Interviewer: The target is an aminopeptidase from Bacilli, or possibly one domain of it, with this sequence: MTLANFQENLAKYAKILVTNGINVQPGQTVFLNIDVEQAALARLIVKEAYAADAQEVIVQWTDEPVQQQQLLHTWPERLESVPDYKLAEMDYFLDQKVSYLHILSSNPDALMNIPADRLAKFVQTTAKISQPLMAAAQSKKICWTMAAAAGQAWAQKVFPQAKDEEEAT

The starting minibinder is: SLEEMIKEVVKFIRRELKIYYGGFESFFTEEELKKQLRKSAKLIAKLMDEDDDEDNLEAIHKEFPIVTLNRN

The predicted pose of the binder on its target:
């Protein structure tokens, strides 16, 4: 399997994610978290989910440059806050017993320039918001899947071409 | 090697879990993630009519790292 074959097989990948990843069944609500750089894959996943007769597909878009600005500049008290609308969204996901699919960022280095204290606040707040969903996944009440966005950029960031000792630590 | 590739994918996934789903990392130990990745890679190879030799499994781990809870 090569990188070129992977790009030609995006539709196969989307089908695998929908059928084998989250196993969409007729009447299920599907939630997709994905970056705008992967919009071509997102369209294919949505198409496959509706082909599997999902009742609704909810897409949450992220944009790495936007997220970076938010993490760098949002006032600290807002980074620490858990607003009611995010909790209500989690309640909806639980009520609908969503099939949850998160496609990992294509640039895993996007957060490396964020000051550690600000990143820690973000991580803590995200944990509080997502805890009910994660508990439901652990107790087998929902299906949760995480997958990487395929492509050369992802491979270069996660697996640098050099496999030598300079990268050890 | 295939084992080194799996270790790097596991490291990446655990970092993303910590960032976006804090605490969820504790439910996915390194050994559980390796188990899930090997299982999904073999399934993907079968569904794409690919051999499950070491080179194909390595490419699958690089391009299709899938980790699922409660697929049923």

Designer: All the structures and changes in binding here come from computation, not measurement.

Interviewer: What happens with Y21R and K62R in the binder?

Designer: They give a predicted loss. The binder's Tyr21, in a loop after the first helix, hydrogen-bonds to the target's Tyr100 and His102 and rests against them, Met134, Trp144 and Met146. Arginine keeps only the bond to Tyr100, while the other substitution gives up contact with the target's Ala155. A flexible, charged side chain probably suits that largely aromatic pocket poorly, though neither substitution is tested alone.

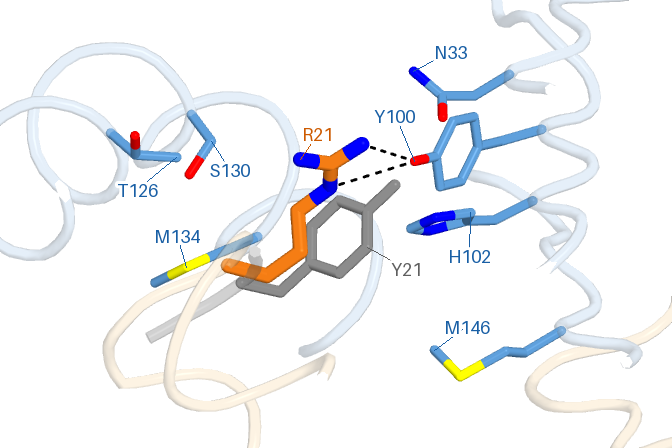
Y21R near the target's Tyr100, His102 and Met146, with the old side chain gray, the new one orange and target residues blue. Only one of the repeated predictions is pictured each time, with dashes for its possible hydrogen bonds; a bond that most other predictions lack is treated as absent in the text.

Interviewer: And Y21V with F27W, in that same loop?

Designer: Again a loss is predicted. This variant cannot be placed reliably on the target, so its contacts are unknown. Valine lacks tyrosine's reach and hydroxyl, and tryptophan adds bulk where the binder's Phe27 meets the target's Gln138. Either could be responsible.

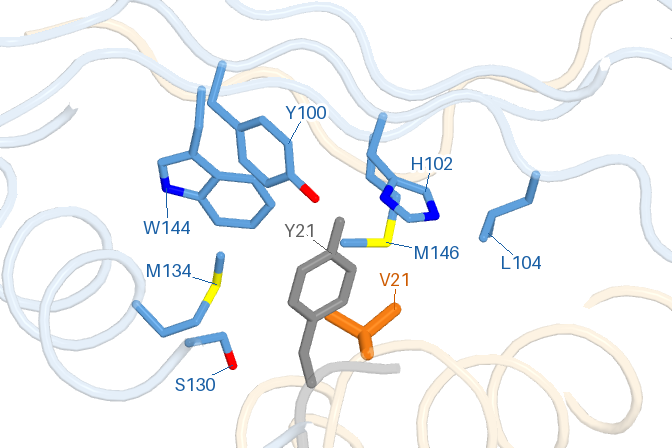
Y21V with the target's Tyr100, His102 and Trp144.

Interviewer: What about E16D, in the first helix?

Designer: Predicted binding is essentially unchanged. The shorter acid still touches the target's Leu104 and carries the same charge. The starting design remains the best design so far.

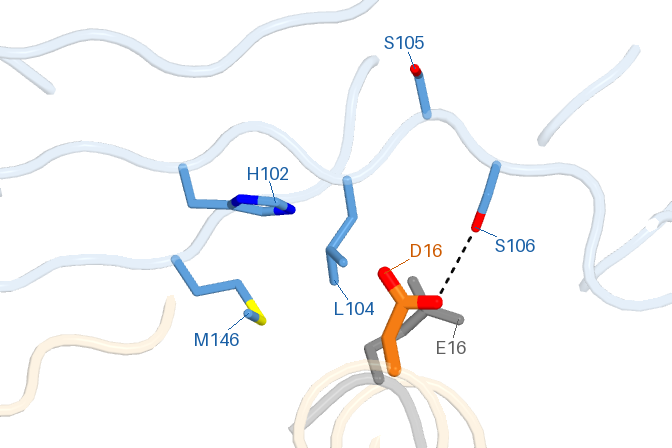
E16D beside the target's Leu104.

Interviewer: How do I19L and M48F fare?

Designer: They bring a predicted gain, and both are kept. In the binder's first helix, Leu19 retains isoleucine's contacts with the target's Leu111 and Phe122 and adds a backbone hydrogen bond to Thr126. In the second helix, Phe48 reaches the target's Asn9 as well as Lys12. Both may fit their surfaces more closely, but the credit belongs to the pair.

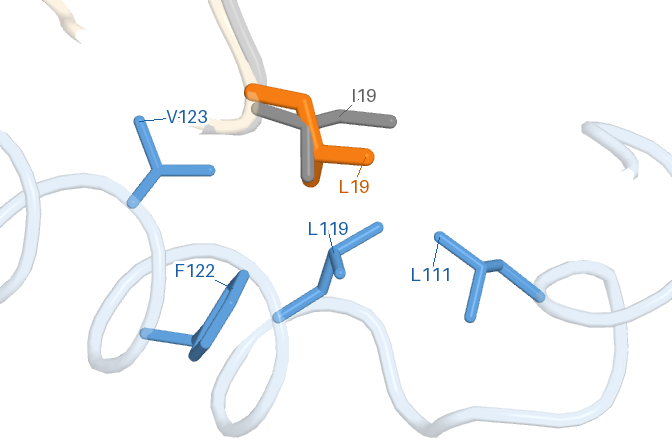
I19L among the target's Leu111, Leu119 and Phe122.

Interviewer: What comes of Y20F with P65L?

Designer: There is no clear predicted change, so neither stays. Without its hydroxyl, binder residue 20 loses contact with the target's His102. Leu65, on the binder's strand, keeps the backbone pairing with the target's Ala148, adds contacts with Ala147 and Trp154, and hydrogen-bonds through its backbone to Tyr13. The two effects might cancel.

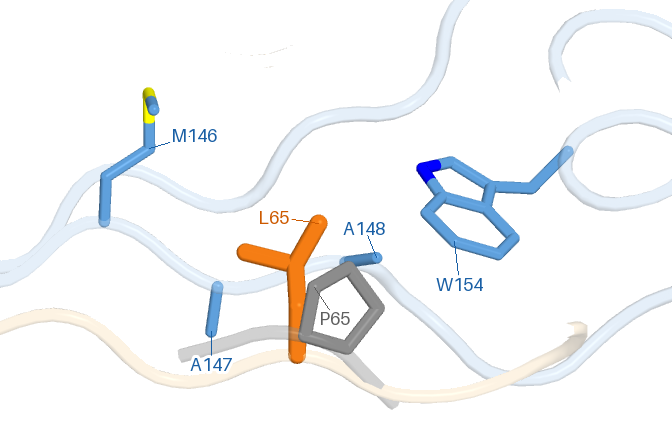
P65L near the target's Ala147, Ala148 and Trp154.

Interviewer: And P65F alone?

Designer: That is a predicted gain, and it joins the best design so far. Proline contacts only the target's Ala148. Phenylalanine preserves that pairing, gains the backbone bond to Tyr13, and also lies against Leu104 and Ala147. The ring plausibly covers hydrophobic surface beyond proline's reach.

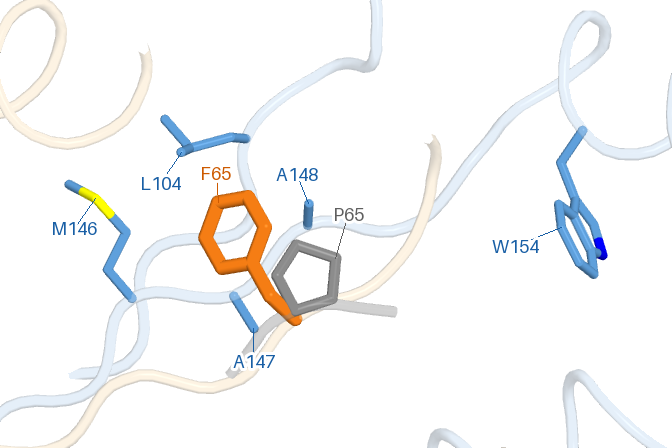
P65F with the target's Leu104, Ala147 and Ala148.

Interviewer: What does R15S do in the first helix?

Designer: It leaves predicted binding about level and is set aside. The binder's Arg15 hydrogen-bonds to the backbone of the target's Pro108, whereas serine makes no lasting contact. That bond apparently contributes little.

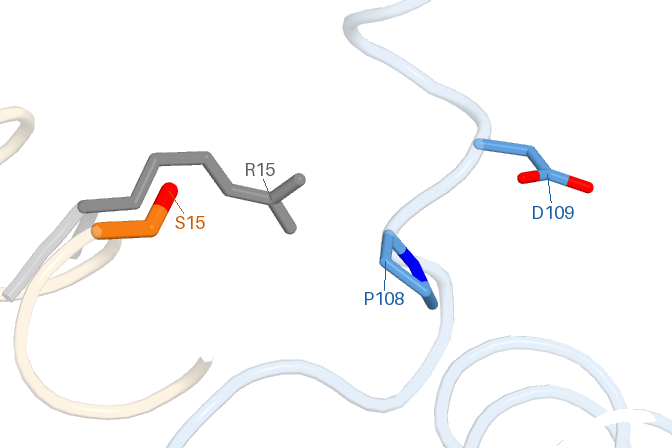
R15S near the target's Pro108 and Asp109.

Interviewer: How about K18E and F64Y?

Designer: The prediction hardly moves, and neither is carried forward. Binder residue 18, in the first helix, only grazes the target's Val123 with either charge. Tyr64, just before the binder's strand, meets the target's Tyr13 and Ala149 as phenylalanine does.

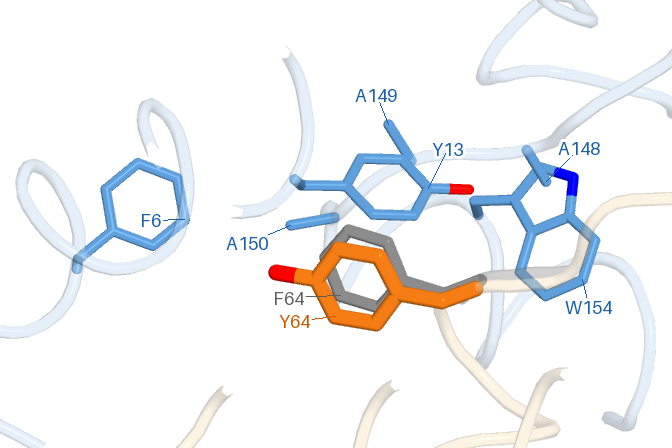
F64Y beside the target's Tyr13 and Ala149.

Interviewer: What follows from E63P with R71N?

Designer: A large predicted loss. At the end of the binder's third helix, Pro63 keeps a backbone bond to the target's Ala150 but no longer nestles against it. In the binder's tail, Asn71 keeps arginine's bond to the backbone of the target's Asn20, but loses the one to Thr19 and the packing against Asn20. Proline may constrain the backbone leading into the strand, though this variant cannot separate the two.

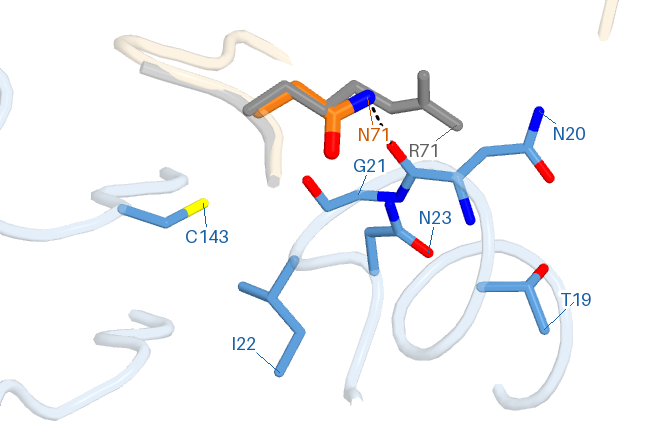
R71N with the target's Thr19, Asn20 and Asn23.

Interviewer: Suppose F64Y comes with E16Q?

Designer: Here the prediction is a gain, and both are adopted. The binder's Gln16 touches the target's Leu104 and Met146 just as glutamate does, and Tyr64 keeps the same partners, so contacts don't explain it. A neutral amide may be easier to bury beside those hydrophobic residues. That fits aspartate making no difference, but glutamine is not tested alone.

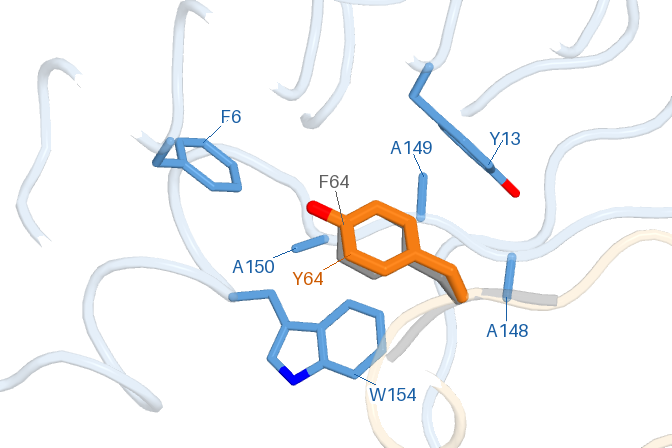
F64Y near the target's Tyr13, Ala149 and Ala150.

Interviewer: What about F24I, in the loop after the first helix?

Designer: It produces a predicted loss. The binder's Phe24 spans the target's Leu133, Met134, Ala137 and Trp144, while isoleucine reaches only Trp144. Being hydrophobic seems insufficient here without the breadth of a ring.

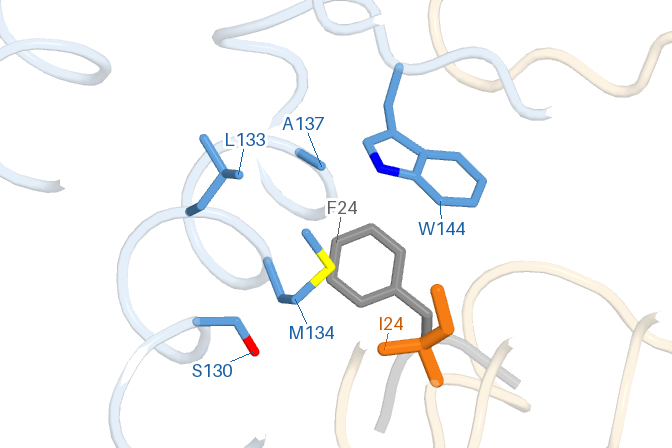
F24I with the target's Leu133, Met134, Ala137 and Trp144.

Interviewer: And V67E, within the binder's strand?

Designer: The predicted loss is large. The backbone pairing with the target's Met146 survives, so the contacts at this position offer no explanation. Valine favors strand structure, and glutamate may weaken that while bringing a charge close to hydrophobic surface.

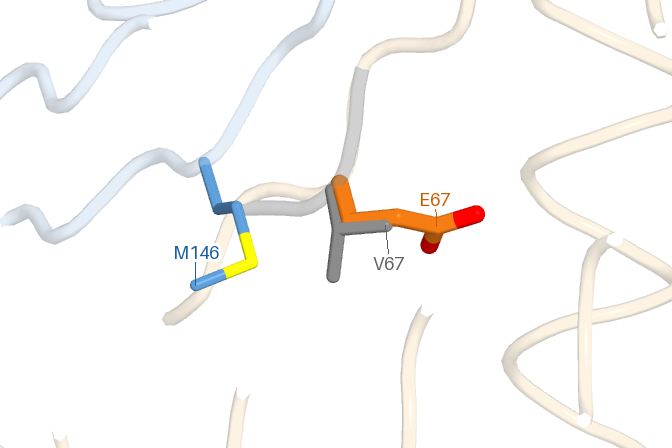
V67E beside the target's Met146.

Interviewer: How do F12Y, K62D and R71N do together?

Designer: They yield a predicted gain, and all three are kept. In the binder's first helix, Tyr12 rests on the target's Pro108 as phenylalanine does. Asp62 has no stable contact, where lysine only brushes the target's Trp154. Asn71 bonds to the backbone of the target's Asn20 and through its own backbone to Asn23. The binder's Glu63 also gains a backbone bond to the target's Ala149. No single substitution can be credited, but R71N is evidently tolerable, which points to E63P, or that combination, for the earlier loss.

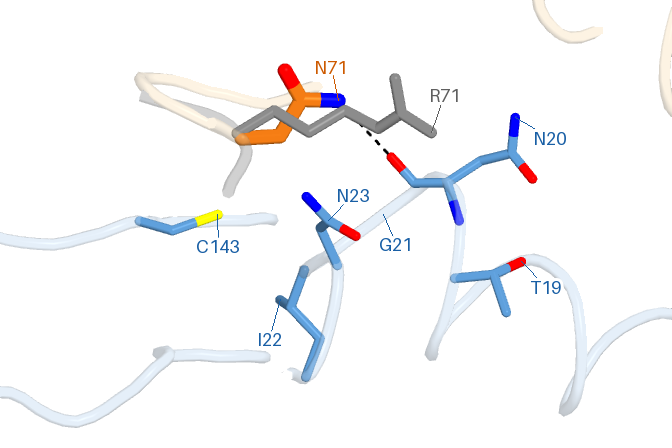
R71N near the target's Asn20, Gly21 and Asn23.

Interviewer: What does L47V do in the second helix?

Designer: Predicted binding stays about the same, so leucine remains. Valine keeps the backbone bond to the target's Lys12 and the contacts with Lys12 and Ile16. A smaller hydrophobic side chain seems sufficient.

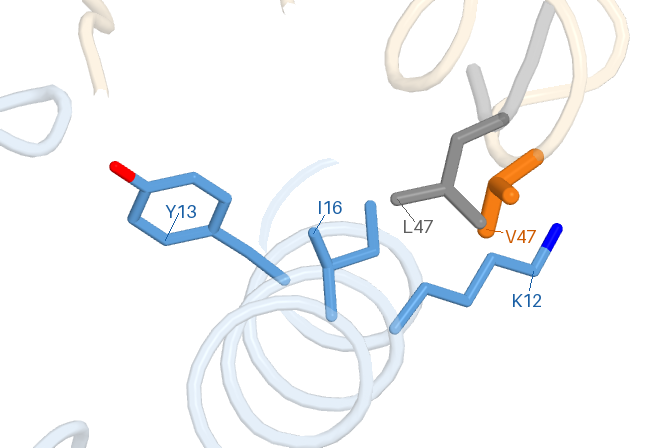
L47V with the target's Lys12 and Ile16.

Interviewer: And K18Y, L47Q and T68E?

Designer: That variant suffers a large predicted loss. The binder's Tyr18 gains contact with the target's Val123, but Gln47 loses its hold on Lys12. On the binder's strand, Thr68 hydrogen-bonds to the target's Thr145 and the backbones of Gly21 and Trp144, and glutamate merely skims them. Losing that network is a likely cause, though the other substitutions may contribute.

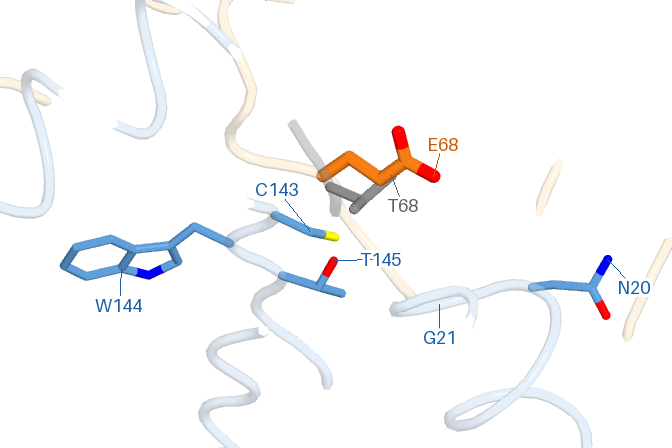
T68E among the target's Gly21, Trp144 and Thr145.

Interviewer: What about F28M with Y64M?

Designer: A large loss is predicted for that pair too. The binder's Phe28, in the loop after the first helix, lies against the target's Trp144, and methionine has no dependable contact there. Met64 keeps the target's Tyr13 but loses Ala149 and Ala150. Flexible chains seem poor replacements for these rings, though their shares are unknown.

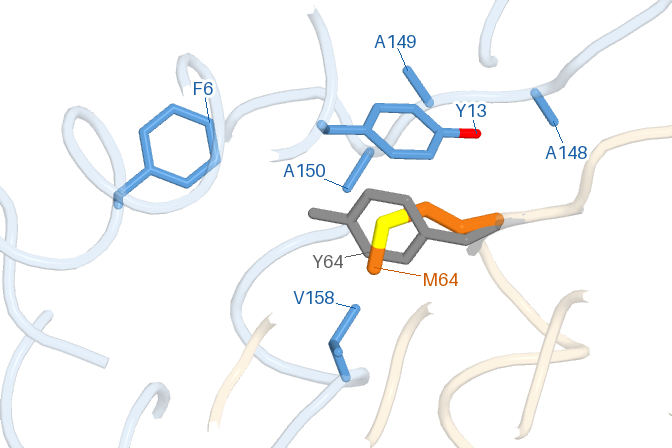
Y64M near the target's Tyr13, Ala149 and Ala150.

Interviewer: Which design is best overall?

Designer: The one combining F12Y, E16Q, I19L, M48F, K62D, F64Y, P65F and R71N. It shows a large predicted gain over the start, and its interface is modelled with confidence. Its sequence is: SLEEMIKEVVKYIRRQLKLYYGGFESFFTEEELKKQLRKSAKLIAKLFDEDDDEDNLEAIHDEYFIVTLNNN

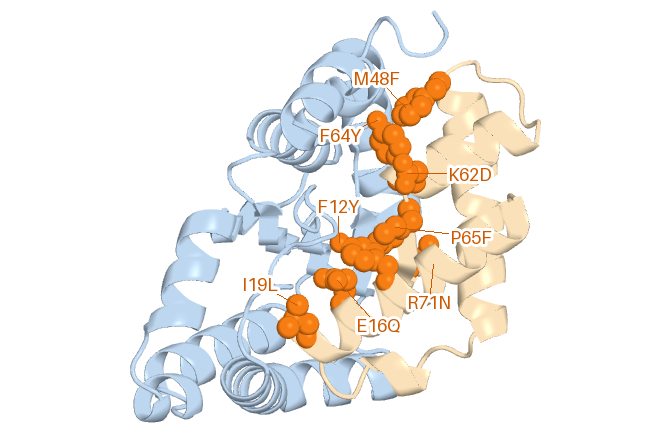
The whole final complex, with the target pale blue, the binder pale orange and side chains that differ from the start as orange spheres.

Interviewer: What does this target want from a binder?

Designer: The predictions favor a binder strand, residues 65 to 69, paired with the target's Trp144 to Ala148. It does best with a ring at 65, valine at 67 and probably threonine at 68 for its hydrogen bonds. They also favor aromatic binder residues around the target's Trp144: Phe24 most clearly, with Tyr21 also bonding to Tyr100 and His102, and probably Phe28.

Combined substitutions lend weaker support to neutral glutamine at binder position 16, leucine at 19, and rings at 48 and 64 near the target's Tyr13. Binder position 15 appears forgiving, and 47 accepts leucine or valine.

The predictions argue against glutamate at binder position 67 and a smaller side chain at 24. Less certainly, they argue against glutamate at 68, proline at 63, and giving up the rings at 21, 28 or 64.